# Fitting a minibinder to a cyanovirin-N domain protein

The surface this binder covers is a patch of strands and neighboring loops, rich in leucines and aromatic side chains, on a Cyanovirin-N domain-containing protein from an unclassified Pseudogymnoascus. The 73-residue minibinder lays its own strands across it. All structures and binding changes here are computed, not measured.

Target sequence: MHFTGTALSLLLALPLPLANPCASGEIGIGYTVFTSIGTGPGGPGPTHVDSTIFADNCDTLDNAADRSNFCTASWSDGYGASCYENDALSVLVPGQLYFPCYKPSGNGLCGNFLFGHAQVFFCCQKLG

Starting binder: MELVEEQPNVMVFRDGDLLVYLMLHKGKRFLLVIREDPGGMLTPKALYKVPDEWDDEDIERKMYELIREVRAQ

Co-folded model of the target and the binder:
């Protein structure tokens, strides 16, 4: 008795994992974008853009509200970005510099929801 | 000023509470000055793109200039 036919069906049922934009141990920098959903006669509210520093698992490490340029955002103490020609060069998290930074090979999504998304523009390697 | 860390694309120098990173990225060199407070918190203070034609002596002179400028603030 062979049961080989049933085993193949289980592989096709597995969901594809969502790949994180940055490698394990890296951090990301980019934006969290969200549109307020209005229920009044004016419809949806304006789009909000926050600058965001992400962990390698897309958790938010720091967020600068209403900042559409992470190179000039006002970060919490110990966080920061240094840029060259609007590209991230290095990113600070408390006690650690991350350098160099590079663009992720994919679309950089850390989240996509009905009226917004979170997106990494640069991944940064842990220095030392 | 003391060299405290060296990797293929970065050299790190210390002058008291200031760290100076000489970084190589995509064929360009950068000087990044970071202040370390007593609790270990890091704050970026200056970023300077090193002119391509500068030699090590020019870069070292600029590092001391940047340190003086940061400390004067």
């Amino acid at each position: 008795m062979h049961f080989t036919g049933t085993a193949l069906s289980l592989l096709l049922a597995l969901p594809l994992p969502l790949a994180n934009p940055c490698a394990s141990g890296e951090i990301g920098i980019g934006y969290t974008v969200f549109t307020s959903i209005g229920t009044g006669p004016g419809g949806p509210g304006p789009t909000h853009v926050d600058s965001t520093i992400f962990a390698d698992n897309c958790d938010t490490l720091d967020n600068a509200a209403d900042r559409s340029n992470f190179c000039t955002a006002s970060w919490s103490d110990g966080y920061g970005a240094s840029c060259y020609e609007n590209d991230a060069l290095s990113v600070l998290v408390p006690g650690q510099l991350y350098f160099p930074c590079y663009k992720p090979s994919g679309n950089g999504l850390c989240g996509n929801f009905l009226f917004g998304h979170a997106q990494v523009f640069f991944c940064c390697q842990k220095l030392g | 000023m003391e060299l405290v860390e060296e990797q293929p694309n970065v050299m790190v120098f210390r002058d008291g509470d200031l760290l100076v990173y000489l970084m190589l990225h995509k064929g360009k060199r950068f000087l990044l000055v970071i202040r370390e407070d007593p609790g270990g918190m890091l704050t970026p203070k200056a970023l300077y793109k090193v002119p391509d034609e500068w030699d090590d002596e020019d870069i070292e002179r600029k590092m001391y200039e940047l340190i003086r400028e940061v400390r004067a603030q």

Each candidate is built on the best design so far, the template, and compared with it. Substitutions are always in the binder, and target residues are identified as such.

## Candidate 1

The substitutions are Asn9→Leu, Met23→Ile, Thr43→Lys and Lys49→Glu. Met23 rests on target Leu89 and Phe99, and Lys49 on target Tyr84. Asn9 grazes target Phe99 and Pro100, and Thr43 grazes target Leu92.

The set is computed to be strongly unfavorable, leaving no reliable binding arrangement. Branched isoleucine may fit poorly where flexible methionine lies, though the charge reversal at 49 could also matter.

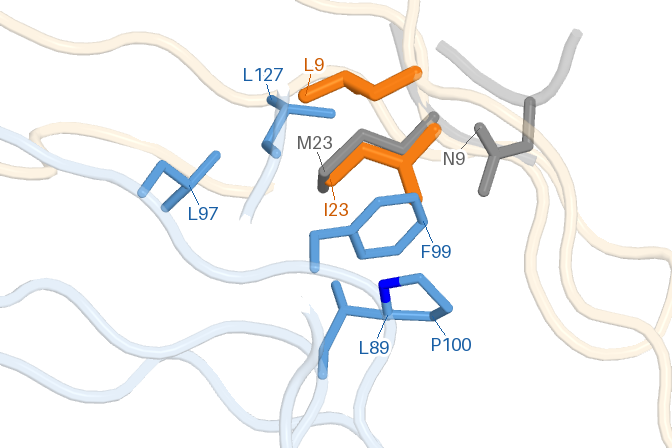
Asn9→Leu and Met23→Ile, overlaid on the template's pose near target Leu89, Phe99 and Pro100, with old side chains gray, new ones orange and target residues blue. These views use one predicted model apiece and draw its polar contacts as dashes; a bond that most other predictions lack is treated as absent in the text.

## Candidate 2

Next come Tyr21→Ser, Leu24→Glu, Pro44→Gly and Leu47→Tyr. On the target, Tyr21 covers Leu97 and Leu127, Leu24 brushes Phe99, Pro44 meets Leu92, and Leu47 meets Leu89.

This is expected to hurt badly, and the binder's placement becomes uncertain. Serine and glycine plausibly remove too much nonpolar surface opposite the target's leucines.

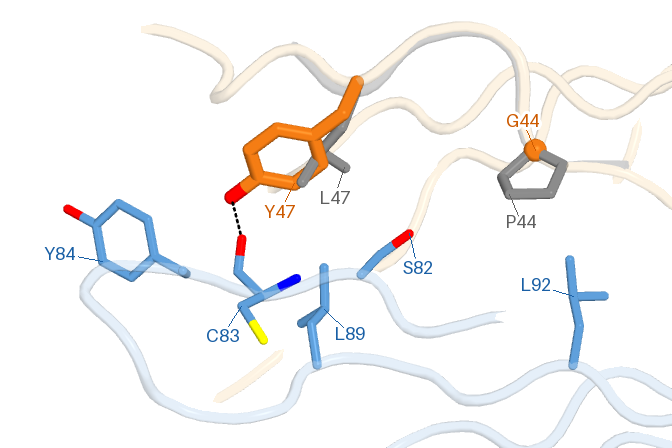
Leu47→Tyr and Pro44→Gly near target Tyr84, Leu89 and Leu92.

## Candidate 3

This candidate combines Val10→Ile, Met23→Ser, Phe30→His and Pro44→Glu. Val10 touches target Leu127, Met23 target Leu89 and Phe99, Phe30 target Tyr84 and Leu89, and Pro44 target Leu92.

The computed effect is very unfavorable, with no dependable pose. Putting polar groups against hydrophobic partners probably costs hydration without offering anything in return.

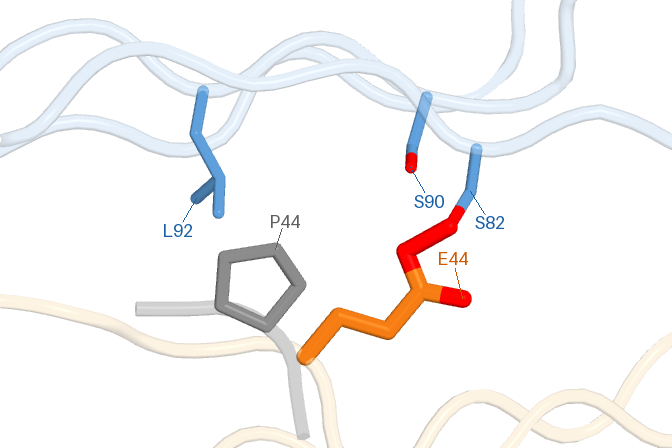
Pro44→Glu beside target Ser82, Ser90 and Leu92.

## Candidate 4

Here we have Gln7→Val, Met41→Gln, Leu42→Ile and Leu47→Phe. Gln7 skims target Leu127 and Gly128, and Met41 lies on target Gly78. Leu42 contacts target Leu92, Gly95 and Gln96, and Leu47 target Leu89.

Together they are expected to hurt. Gln41 adds a hydrogen bond to the target's Asp77 backbone, Ile42 keeps leucine's partners, and Phe47 extends to target Ser82 and Cys83, while Met23 loses target Leu89. These contacts do not clearly explain the decline.

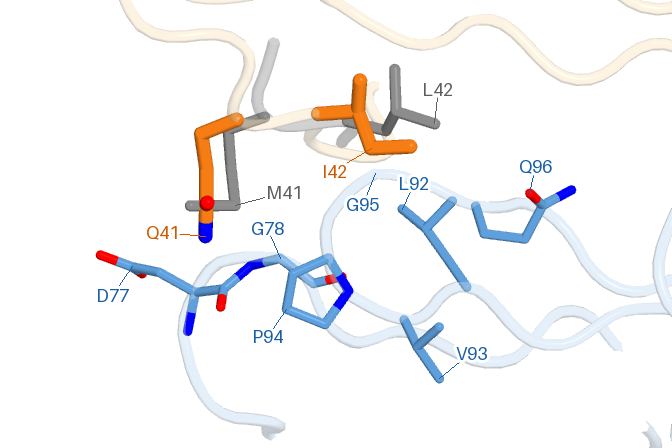
Leu42→Ile and Met41→Gln near target Asp77, Gly78, Leu92 and Gly95.

## Candidate 5

Glu5→Tyr and Met11→Glu alter the first two strands. Glu5 only brushes target Gly128, and Met11 has no persistent target contact.

The pair is computed to be favorable and becomes the template. Tyr5 lies against target Leu127 and Gly128 and hydrogen-bonds to the latter's backbone, while Asn9 settles onto target Phe99. Tyrosine, offering both a ring and a hydroxyl, is the likelier contributor because Glu11 stays off the target, but neither is tested alone.

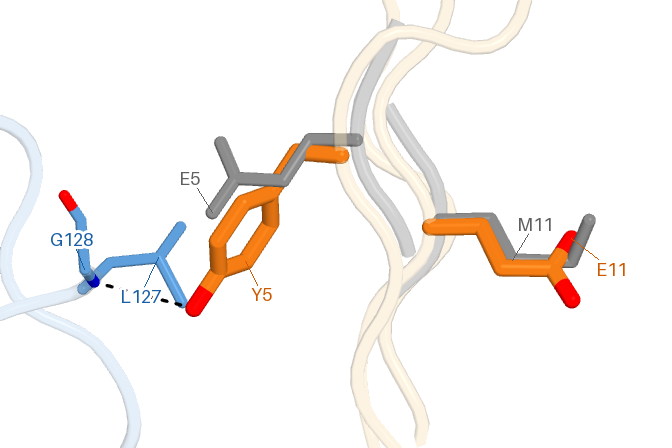
Glu5→Tyr and Met11→Glu, with target Leu127 and Gly128.

## Candidate 6

The substitutions are Gln7→Glu, Leu42→Arg, Pro44→Met and Leu47→Phe. Gln7 now has no stable contact. Leu42 touches target Leu92, Gly95 and Gln96, Pro44 target Leu92, and Leu47 target Leu89.

This combination is expected to help greatly, and the whole set carries into the new template. Met44 reaches target Gly80 and Ala81 as well as Leu92, and Phe47 adds target Ser82 and Cys83. Arg42 retains only target Leu92, and Glu7 grazes the target's C-terminus. Tyr5, Asn9 and Met23 lose their packing with target Leu127, Phe99 and Leu89, respectively.

Broader coverage of the target strand around Ala81 may outweigh those losses. Phe47 also appears in candidate 4, so it does not guarantee a gain.

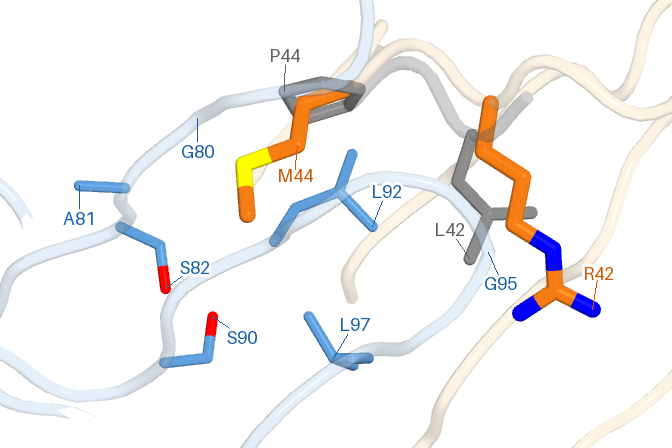
Pro44→Met and Leu42→Arg near target Gly80, Ala81 and Leu92.

## Candidate 7

Tyr21→Phe and Phe30→Trp exchange one aromatic for another. Tyr21 sits on target Leu97 and Leu127, and Phe30 on target Tyr84 and Leu89.

Binding is expected to suffer considerably. Phe21 no longer reaches target Leu127, and although Trp30 keeps its partners, Phe47 loses target Cys83. The missing hydroxyl may shorten the reach at 21, or the larger ring at 30 may crowd its neighbors.

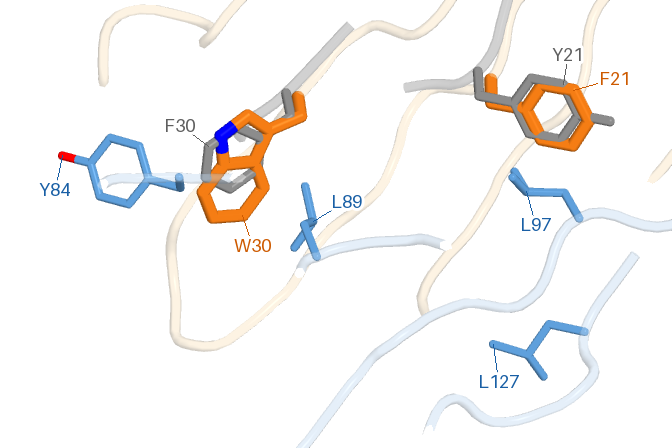
Phe30→Trp and Tyr21→Phe with target Tyr84, Leu89, Leu97 and Leu127.

## Candidate 8

Val10→Leu replaces a residue touching target Phe99 and Leu127, and Arg42→Asp one touching target Leu92.

The computed result is essentially neutral, so the template stays. Leu10 loses target Phe99, while Asp42 keeps target Leu92. Met23 regains target Leu89, Met41 meets target Pro94, and Gly40 forms a backbone hydrogen bond with target Gly95. Tolerating a charge reversal suggests that arginine's charge is not essential.

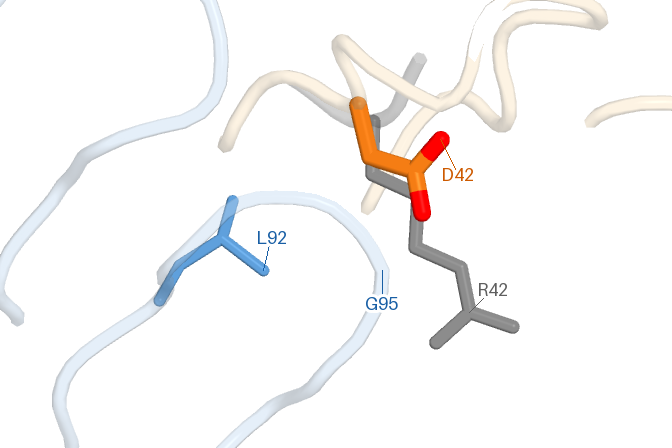
Arg42→Asp beside target Leu92 and Gly95.

## Candidate 9

This one makes Tyr21→Leu, Phe30→Ser, Leu32→Phe and Met44→Ile. On the target, Tyr21 contacts Leu97 and Leu127, Phe30 contacts Tyr84 and Leu89, Leu32 contacts Leu97, and Met44 spans Gly80, Ala81 and Leu92.

The set is computed to be highly unfavorable and yields no trustworthy complex. Removing both central rings while enlarging position 32 probably spoils the fit.

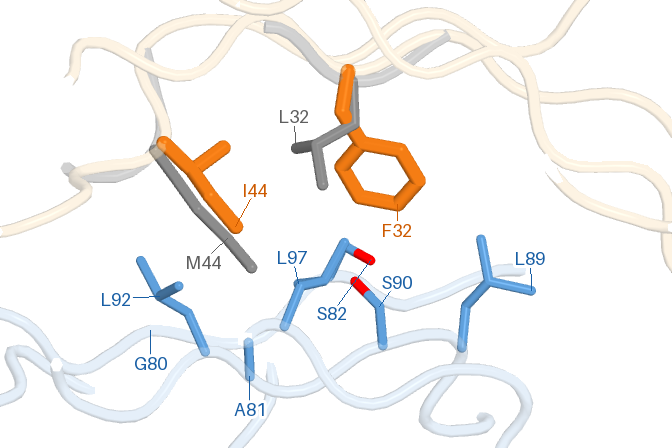
Met44→Ile and Leu32→Phe, overlaid on the template's pose near target Ala81, Leu92 and Leu97.

## Candidate 10

Met23→Val and His25→Met change neighbors on the third strand. Both old residues touch target Phe99, and His25 also meets target Leu89 and Pro100.

They are expected to hurt severely, with no well-defined pose remaining. Valine may be too short, or methionine may substitute poorly for histidine's flat, polar ring.

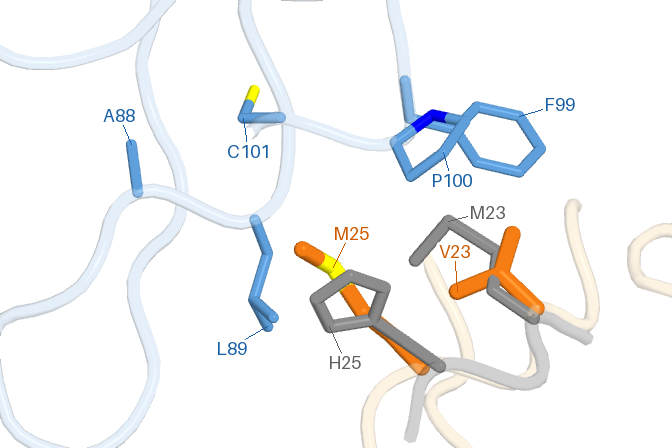
His25→Met and Met23→Val near target Leu89, Phe99 and Pro100.

## Candidate 11

Arg42→Met and Met44→Ile both involve residues against target Leu92, with Met44 also covering target Gly80 and Ala81.

Little change in binding is expected, and the template is retained. Met42 adds target Gly95, Ile44 keeps target Gly80 and Leu92 but not Ala81, and Met41 loses target Asp77. Another sizable aliphatic residue apparently serves at 44.

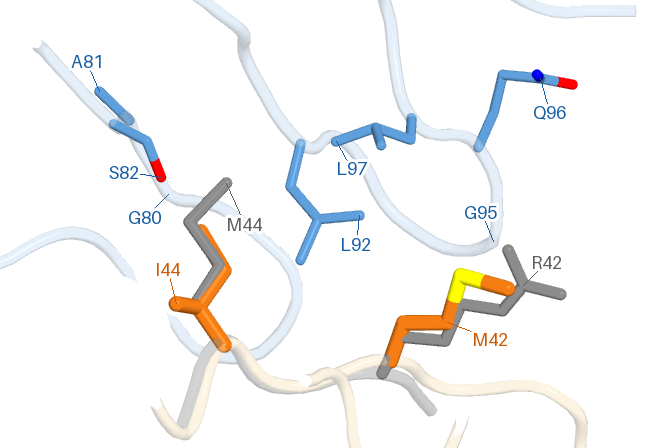
Met44→Ile and Arg42→Met with target Gly80, Ala81, Leu92 and Gly95.

## Candidate 12

Now the substitutions are Val4→Ile, Leu24→Phe, Met44→Ile and Phe47→Leu. Val4 has no lasting contact, and Leu24 grazes target Phe99. Met44 covers target Gly80, Ala81 and Leu92, and Phe47 target Ser82, Cys83 and Leu89.

These are computed to be about neutral and are not kept. Ile4 and Phe24 remain peripheral, and Ile44 preserves methionine's partners. Leu47 holds only target Leu89, which Met23 also regains. The ring at 47 seems dispensable here, pointing tentatively to position 44 as the source of candidate 6's gain.

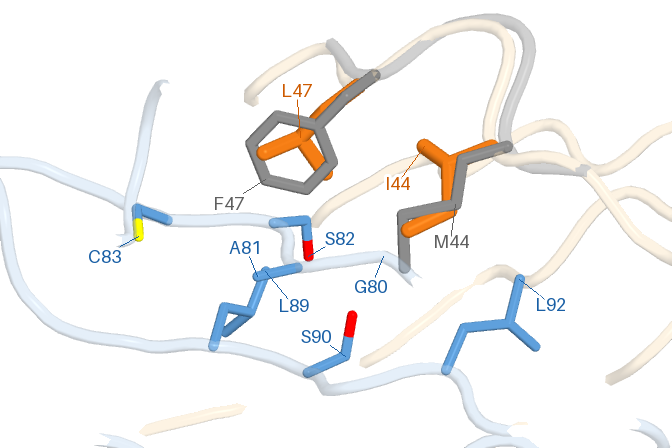
Met44→Ile and Phe47→Leu along target Gly80 to Cys83, Leu89 and Leu92.

## Candidate 13

Tyr5→Leu, Val10→Arg, Met44→Ala and Phe47→Gln come together. Tyr5 hydrogen-bonds to target Gly128, and Val10 touches target Phe99 and Leu127. Met44 and Phe47 cover target Gly80 through Cys83, plus Leu92 and Leu89.

The outcome is computed to be sharply unfavorable, and the binder cannot be placed reliably. Losing the hydroxyl, shrinking 44 and making 10 and 47 polar could each contribute.

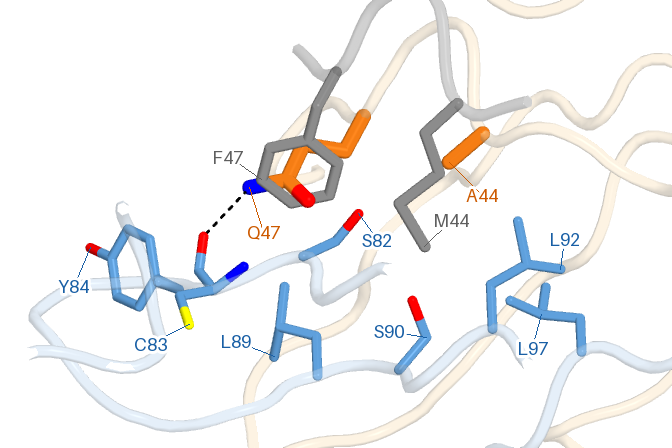
Met44→Ala and Phe47→Gln near target Ser82, Cys83, Leu89 and Leu92.

## Candidate 14

This candidate carries Tyr21→Lys, His25→Met, Ile34→Gln and Arg42→Phe. Tyr21 and Ile34 share target Leu97, and Tyr21 also reaches target Leu127. His25 meets target Leu89, Phe99 and Pro100, and Arg42 target Leu92.

The changes are expected to hurt a great deal, leaving the pose unresolved. Lysine and glutamine likely make poor neighbors for target Leu97, and Met25 recurs from candidate 10.

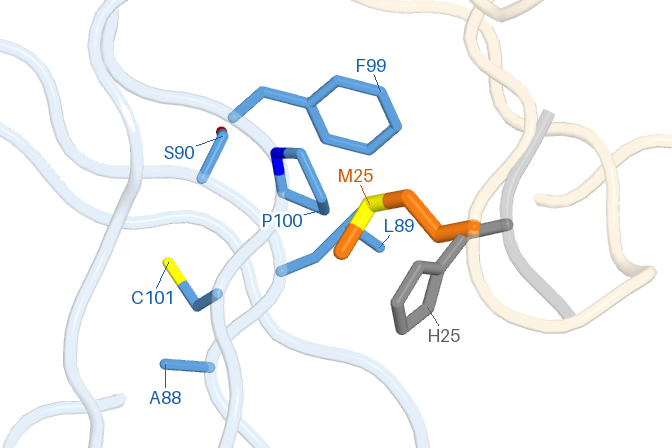
His25→Met, overlaid on the template's pose near target Leu89, Phe99 and Pro100.

## Candidate 15

Glu7→Phe and Leu24→Met replace light contacts, with target Leu127 and Gly128 at position 7 and target Phe99 at 24.

The computed effect is negligible, so the template stands. Phe7 sits more firmly on the same partners, and Met24 remains marginal. Extra packing at this probably exposed edge seems to add little.

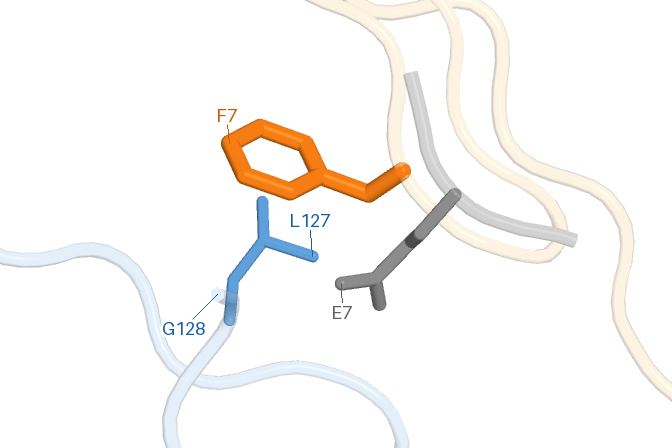
Glu7→Phe beside target Leu127 and Gly128.

## Candidate 16

Phe30→Trp and Leu32→Tyr enlarge fourth-strand residues. Phe30 lies against target Tyr84 and Leu89, and Leu32 against target Leu97.

The pair is computed to be very unfavorable, with no convincing docked structure. Crowding is a reasonable guess, consistent with Trp30 in candidate 7 and Phe32 in candidate 9.

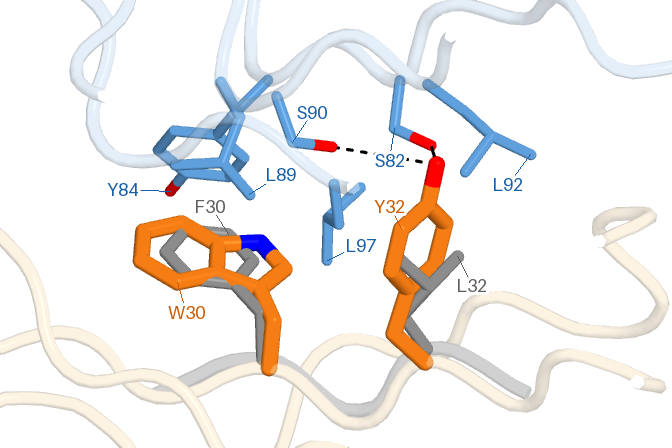
Leu32→Tyr and Phe30→Trp near target Tyr84, Leu89 and Leu97.

## Candidate 17

The substitutions are Tyr5→His, Glu7→Lys, His25→Phe and Phe47→Leu. Tyr5 bonds to the target's Gly128 backbone, and Glu7 skims that same end. His25 touches target Leu89, Phe99 and Pro100, and Phe47 target Ser82, Cys83 and Leu89.

This is expected to hurt substantially. His5 loses steady contact, Lys7 stays marginal, Phe25 keeps histidine's partners, and Leu47 retains only target Leu89. Asn9, Met23 and Met44 gain target Phe99, Leu89 and Val91, respectively. Since candidate 12 tolerates Leu47, the lost hydrogen bond is a leading suspect, though positions 7 and 25 cannot be cleared.

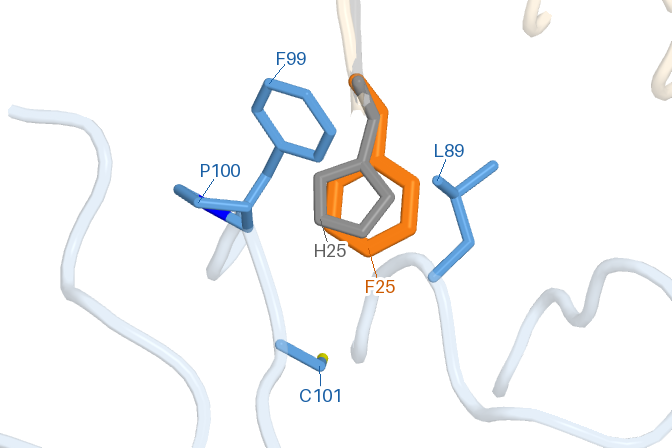
His25→Phe with target Leu89, Phe99 and Pro100.

## What this target wants

The best design is candidate 6, carrying Glu5→Tyr, Gln7→Glu, Met11→Glu, Leu42→Arg, Pro44→Met and Leu47→Phe. Its modelled interface is confident, and it is predicted to bind far better than the start.

Final binder: MELVYEEPNVEVFRDGDLLVYLMLHKGKRFLLVIREDPGGMRTMKAFYKVPDEWDDEDIERKMYELIREVRAQ

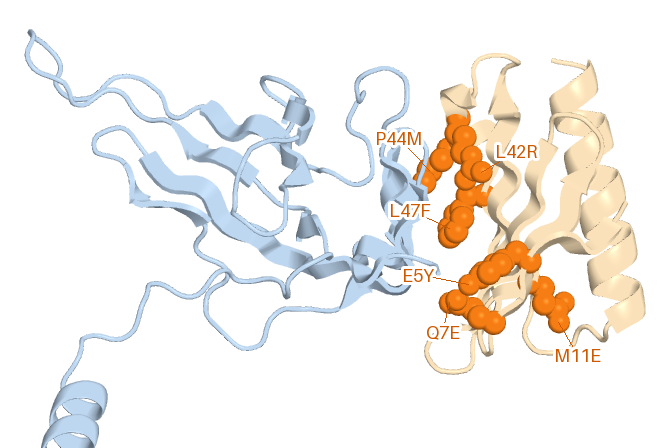
The final complex, with the target pale blue, the binder pale orange and side chains that differ from the start as orange spheres.

The predictions favor a closely fitted, largely nonpolar center. Binder Tyr21, Leu32 and Ile34 cover target Leu97. Val10, Met23 and His25 meet target Phe99, and Phe30 lies on target Tyr84 and Leu89, with Lys28 and Lys49 also against that tyrosine.

Around this center, they favor tyrosine at 5 to reach the target's Gly128 backbone, methionine or isoleucine at 44 over target Gly80 and Leu92, and phenylalanine or leucine at 47 against target Leu89. Positions 7, 24 and 42 appear more permissive.

Because substitutions always come in groups, individual rules remain inferences. Still, the predictions argue against polar or tiny replacements at the hydrophobic contacts, bulkier residues at 30 or 32, and giving up Tyr5, Tyr21, Met23 or His25.